# Mutating a nanobody against a bacterial Nudix hydrolase domain-containing protein

The target is a bacterial Nudix hydrolase domain-containing protein: MIQCPQMAKRSAGLLMYRRKGGVLEVLLVHPGGPYWARRDEGAWSFPKGEYDSGLEDALDAAKREFTEETGFAPGTRHLSLGEARQRGGKLVSAWAFEGDCDPEALVSNTFELEWPPRSGTLRTFAEADRGAWFATASARRSILPGLVVFIDRLEALRP

The starting nanobody, numbered sequentially along its chain: QVQLVESGGGLAQAGGSLRLSCAASGRTDSIDLMAWFRQPPGKEREFVAAGDWIVGITYYADSVKGRFTISRDNAKNTVYLQMNSLKPEDTAVYYCAAAEVDPYRPPVGYDYWGQGTQVTVSS

All structures and binding changes here are computed predictions, not measurements.

## Design 1: Y110Q

Would you expect Y110Q, in the binder's CDR3 loop, to destabilise the complex?

Yes, the complex is predicted to be greatly destabilised. Binder Tyr110 rests against target Pro117 and hydrogen-bonds to its backbone. Glutamine can form hydrogen bonds but lacks the ring that probably suits the proline, and the variant cannot be placed reliably on the target. The starting nanobody remains the parent sequence, the best so far and the basis for new mutations.

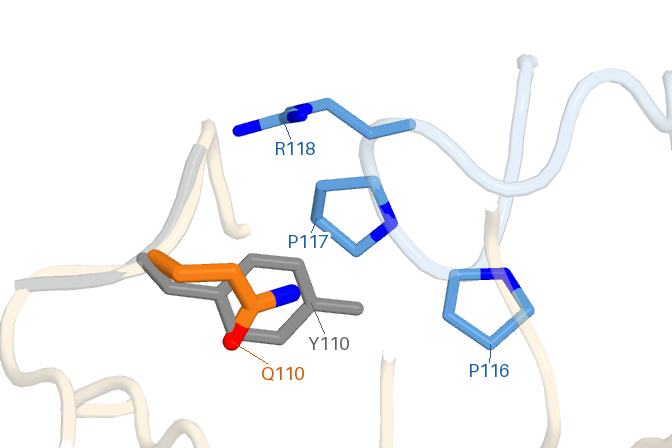
Y110Q laid onto the parent's pose, with the old side chain gray, the new one orange, and target Pro116, Pro117 and Arg118 blue. In every panel, a dashed line is a polar contact in that particular model; only those that persist from model to model count as bonds in the text.

## Design 2: L33K and P106K

Is the effect of L33K with P106K on predicted affinity positive, negative, or null?

Strongly negative. In the parent sequence, CDR1 Leu33 contacts target Trp115 and Pro117, while CDR3 Pro106 meets target Tyr35. Charged lysines plausibly suit these largely nonpolar surfaces poorly, but no dependable binding pose emerges and neither mutation can be blamed alone. Both are dropped.

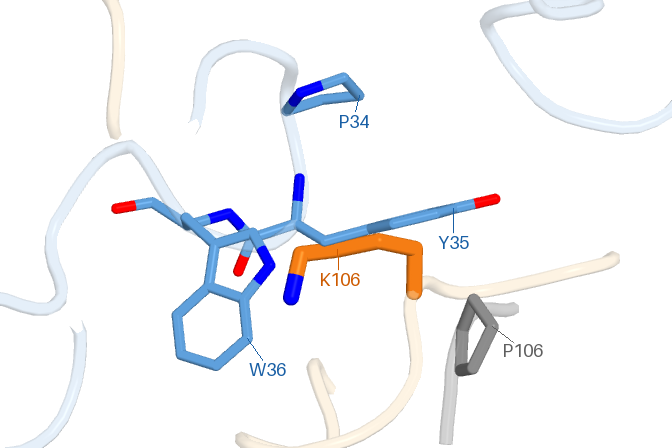
P106K laid onto the parent's pose near target Pro34, Tyr35 and Trp36.

## Design 3: Y110L

Does Y110L make this nanobody a better binder?

No, it is predicted to be a far worse one, with no clear pose. Leucine is hydrophobic, but its branched side chain offers target Pro117 neither a flat face nor a hydrogen bond. Hydrophobicity alone seems insufficient, and the binder keeps Tyr110.

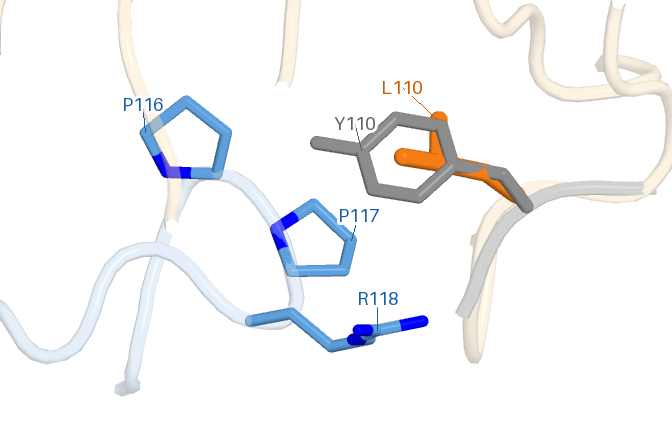
Y110L laid onto the parent's pose beside target Pro116, Pro117 and Arg118.

## Design 4: P107E and Y110E

Does the variant with P107E and Y110E still hold onto the target as well as before?

No, it is expected to hold on much less well, and its placement is uncertain. CDR3 Pro107 lies against target Tyr35 and Trp115, so both glutamates put charge where rings met rings. Losing binder Tyr110 could explain the drop by itself, leaving the effect of P107E unknown. Neither is kept.

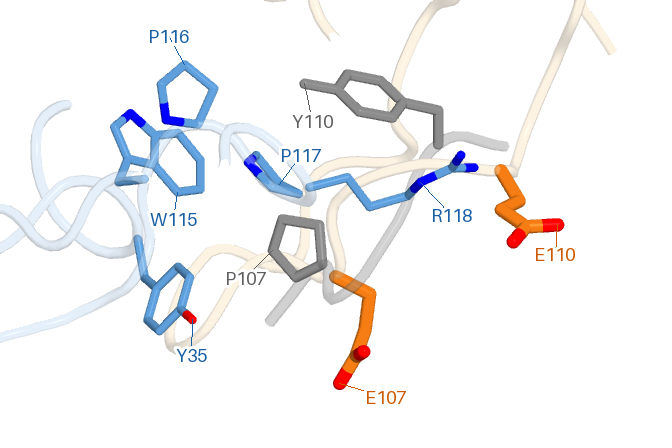
P107E and Y110E laid onto the parent's pose near target Tyr35, Trp115 and Pro117.

## Design 5: Y104A

Would you expect Y104A to destabilise the complex?

No, predicted stability stays about the same. CDR3 Tyr104 leans on target Trp36, whereas the small alanine makes no lasting contact. That aromatic pairing apparently contributes little: a residue can touch the target without being essential. With no gain, the parent sequence stands.

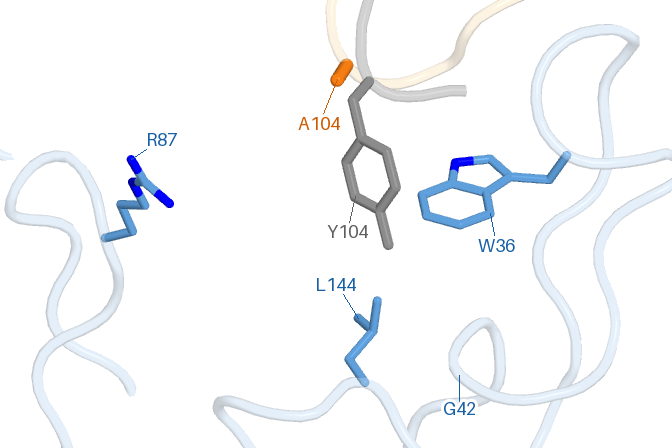
Y104A with target Trp36, Gly42, Arg87 and Leu144.

## Design 6: P106A and Y110N

Is the effect of P106A with Y110N on affinity positive, negative, or null?

The predicted effect is strongly negative, and no reliable pose is found. Alanine removes the binder's proline ring from beside target Tyr35, while asparagine is probably too short and polar to replace tyrosine against target Pro117. The tyrosine loss may be enough to explain the result. Both mutations are discarded.

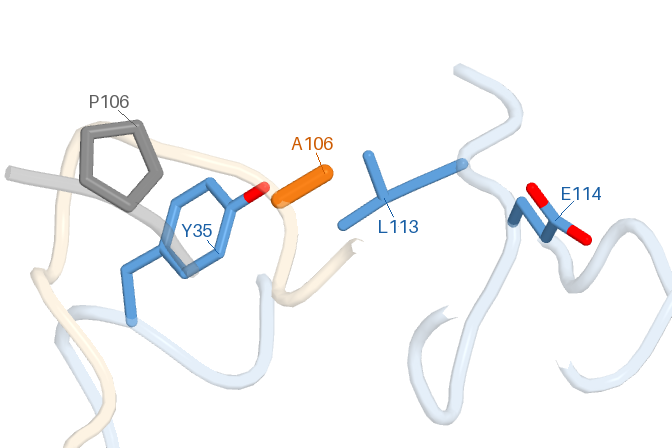
P106A laid onto the parent's pose near target Tyr35, Leu113 and Glu114.

## Design 7: S30M and L33S

Do the CDR1 mutations S30M and L33S make a better binder?

No, a far worse one in the prediction, with its position unresolved. Binder Ser30 has no stable target contact, whereas Leu33 sits against target Trp115 and Pro117. Shrinking that leucine to a polar serine is the likelier cause, though the pair cannot prove it. Neither carries forward.

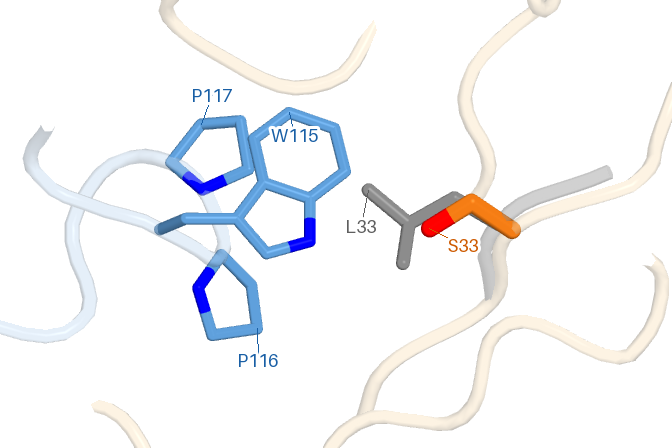
L33S laid onto the parent's pose beside target Trp115, Pro116 and Pro117.

## Design 8: Y59L

Does the Y59L variant still hold onto the target as well as before?

Yes, about as well in the model. CDR2 Tyr59 hydrogen-bonds to target Trp115 and touches Trp115, Pro116 and Arg123. Leucine keeps Pro116 and picks up target Thr121, while binder Phe47 loses contact with Pro116.

New contacts elsewhere may compensate: binder Asp52 hydrogen-bonds to target Trp115, the backbone of binder Trp53 to target Arg38, and binder Ile54 reaches target Pro34. The parent sequence retains Tyr59.

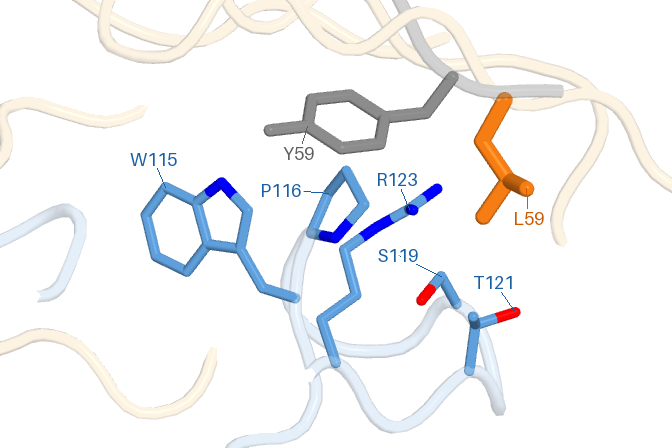
Y59L with target Trp115, Pro116, Thr121 and Arg123.

## Design 9: V101I

Would you expect V101I to destabilise the complex?

No, the complex is predicted to be stabilised. CDR3 Val101 contacts target Tyr35, and isoleucine keeps that contact while also reaching target Trp115. It branches like valine but is one carbon larger, so it probably fills space between the aromatic rings without disturbing the loop. V101I joins the parent sequence.

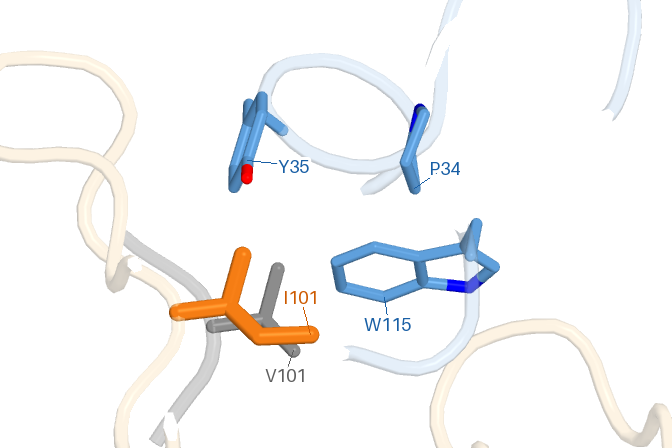
V101I with target Pro34, Tyr35 and Trp115.

## Design 10: Y110L

With Ile101 now in the binder, is the effect of Y110L on affinity positive, negative, or null?

The computed effect is strongly negative, again without a trustworthy pose. The added packing at binder position 101 apparently cannot make up for losing the tyrosine's ring and hydrogen bond at target Pro117. The mutation is dropped.

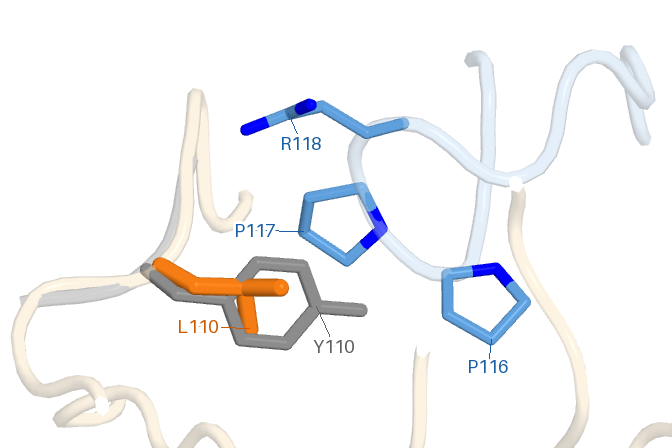
Y110L laid onto the parent's pose near target Pro116, Pro117 and Arg118.

## Design 11: Y110F

Does Y110F make this nanobody a better binder?

No, it is predicted to be a much worse one. Phenylalanine preserves the ring and removes only the hydroxyl, yet the variant has no well-defined pose. This suggests that the hydrogen bond to the backbone of target Pro117 is central to the tyrosine's role. Binder Tyr110 stays.

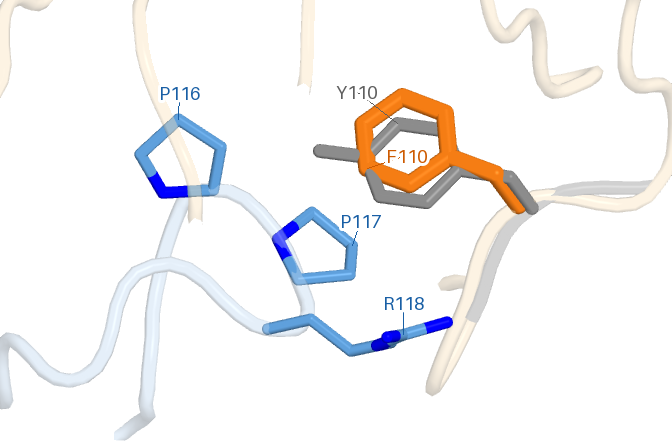
Y110F laid onto the parent's pose beside target Pro116, Pro117 and Arg118.

## Design 12: Y104L and Y110L

Does the variant with Y104L and Y110L hold onto the target as well as before?

No, its predicted hold is far weaker and its placement unreliable. Leucines replace the binder rings that meet target Trp36 and Pro117, respectively. Y110L alone already causes a large loss, so this shows only that Y104L does not rescue it. Neither is kept.

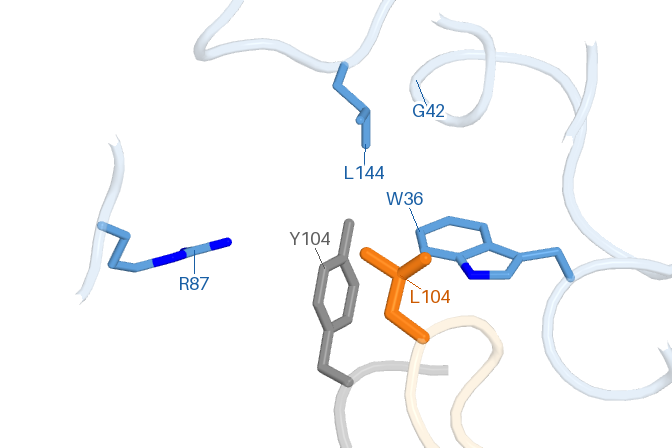
Y104L laid onto the parent's pose near target Trp36, Arg87 and Leu144.

## Design 13: D32E and L33V

Would you expect D32E with L33V to destabilise the complex?

Yes, the modelled complex is less stable. Binder Asp32 forms a salt bridge with target Arg38, which the longer glutamate loses despite having the same charge. At binder position 33, the shorter valine keeps target Trp115 but no longer reaches Pro117. Binder Pro103 also loses contact with target Tyr35. Side-chain length seems to matter in CDR1, though the two effects cannot be separated. Both mutations are dropped.

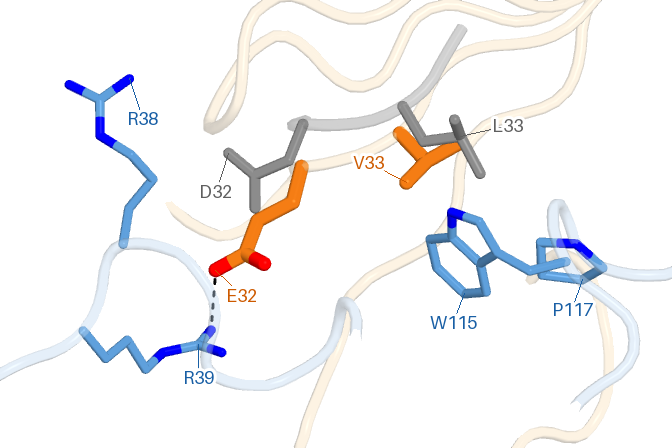
D32E and L33V with target Arg38, Arg39, Trp115 and Pro117.

## Design 14: Y104F

Is the effect of Y104F on predicted affinity positive, negative, or null?

Essentially null. Phenylalanine rests on target Trp36 as tyrosine does. The hydroxyl appears dispensable here, consistent with the tolerance for alanine and unlike binder position 110. The parent sequence is unchanged.

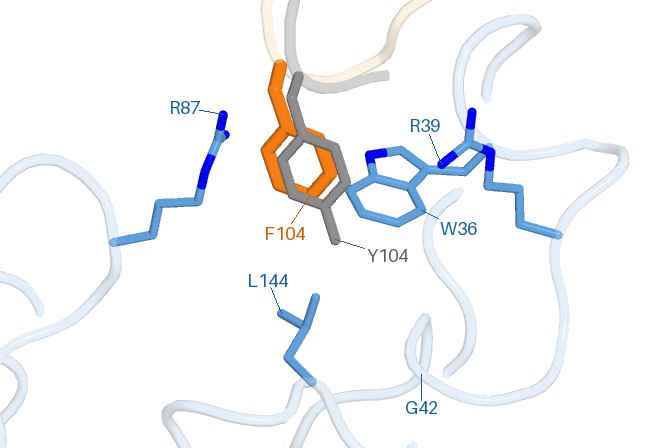
Y104F with target Trp36, Arg39, Arg87 and Leu144.

## Design 15: I57S and G109R

Do I57S, in CDR2, and G109R, in CDR3, make a better binder?

Yes, they are predicted to, although their own contacts do not explain why. Binder position 57 has no persistent target contact before or after. Gly109 only grazes target Pro117, and its arginine replacement finds no steady partner.

Elsewhere, binder Val108 now lies against target Tyr35 and makes a backbone hydrogen bond to it, while binder Pro107 loses its packing there. Binder Ile54 gains target Ala37. The loops may be settling differently, but neither mutation can take the credit alone. Both join V101I in the parent sequence.

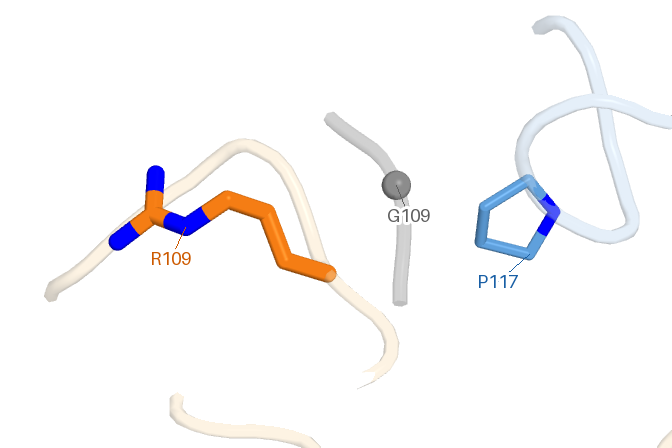
G109R with target Pro117.

## Design 16: Y104H and P107W

Does the variant with Y104H and P107W hold onto the target as well as before?

No, it is expected to hold on less well. In this parent sequence, Tyr104 contacts target Trp36 and Arg87; histidine keeps the former and hydrogen-bonds to the latter. Binder Pro107 only brushes target Tyr35, and tryptophan establishes no lasting contact. Binder Ile54 also loses target Ala37. Since position 104 tolerates other mutations, replacing the rigid proline may be the costlier change, though it is not tested alone. Neither is kept.

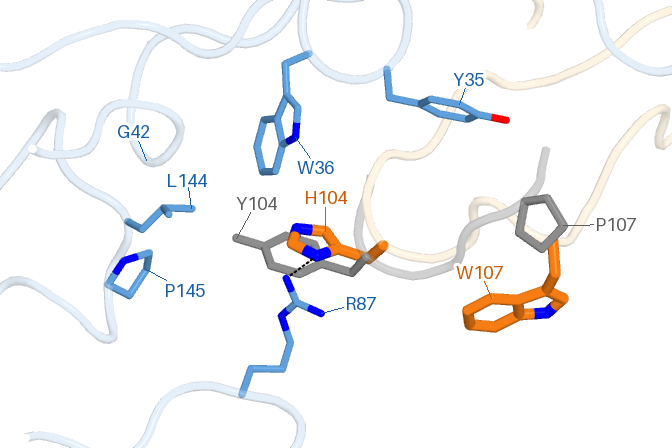
Y104H and P107W with target Tyr35, Trp36 and Arg87.

## Design 17: I54E

Would you expect I54E to destabilise the complex?

No, the complex is predicted to be stabilised. CDR2 Ile54 touches target Ala37 and Arg38. Glutamate still lies against Arg38 and adds a salt bridge to it. Binder Asp52 now forms a salt bridge with Arg38 too, and binder Val55 takes over the Ala37 contact. The gain plausibly comes from matching the arginine's positive charge while preserving packing. I54E enters the parent sequence.

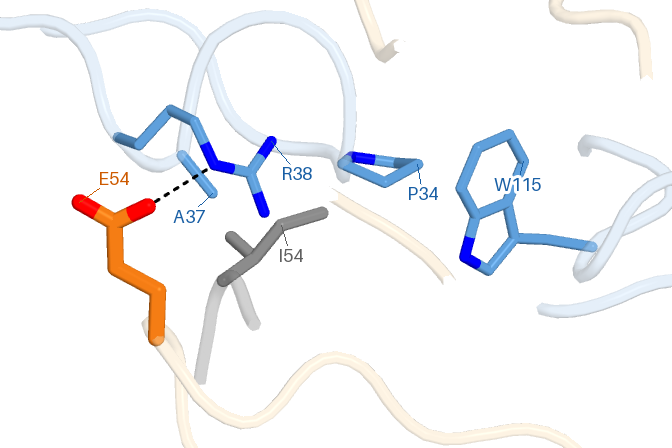
I54E with target Pro34, Ala37, Arg38 and Trp115.

## Design 18: D102K and Y110F

Is the effect of D102K with Y110F on affinity positive, negative, or null?

Strongly negative in the prediction, with no dependable pose. CDR3 Asp102 only skims target Tyr35 and Arg39, and a lysine there might repel the arginine. Binder Tyr110, which now touches target Arg118 as well as Pro117, loses its hydrogen-bonding hydroxyl. Y110F alone is very costly in design 11, so the contribution of D102K is unclear. Both are discarded.

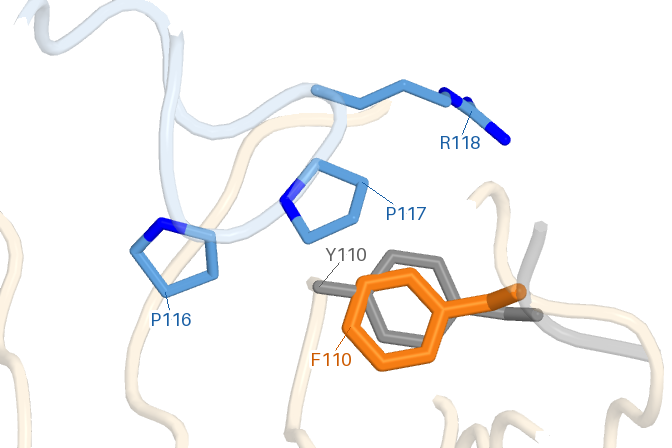
Y110F with target Pro116, Pro117 and Arg118.

## What this target wants from a binder

The best overall is design 17, carrying I54E, I57S, V101I and G109R. It is predicted to bind far better than the starting nanobody, and its interface is modelled with confidence.

Its sequence is: QVQLVESGGGLAQAGGSLRLSCAASGRTDSIDLMAWFRQPPGKEREFVAAGDWEVGSTYYADSVKGRFTISRDNAKNTVYLQMNSLKPEDTAVYYCAAAEIDPYRPPVRYDYWGQGTQVTVSS

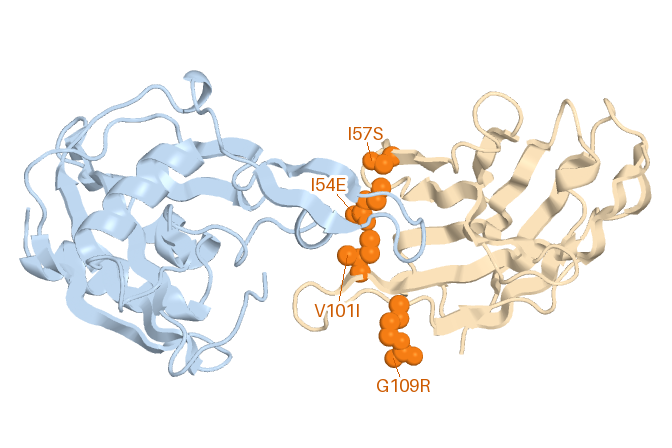
The whole final complex, with the target pale blue, the binder pale orange, and the side chains changed by I54E, I57S, V101I and G109R as orange spheres.

The predictions favor a binder that cradles the target stretch from Trp115 to Arg118. The clearest requirement is tyrosine at binder position 110, hydroxyl included, facing target Pro117. Leucine is the safest choice at binder position 33, although its replacements are tested only in pairs. Framework Phe37, Phe47 and Trp113 also line this stretch but are never varied.

Against target Tyr35 and Trp115, the predictions prefer the longer hydrophobic reach of isoleucine at binder position 101. Around target Arg38, they favor the binder's acidic Asp32, Asp52 and Glu54. Ser57 and Arg109 in the binder help when introduced together, apparently indirectly, while positions 59 and 104 tolerate some change.

The predictions argue against replacing binder Tyr110, even with phenylalanine. More tentatively, they discourage shrinking or charging binder Leu33, lengthening Asp32, or putting a bulky tryptophan in place of Pro107.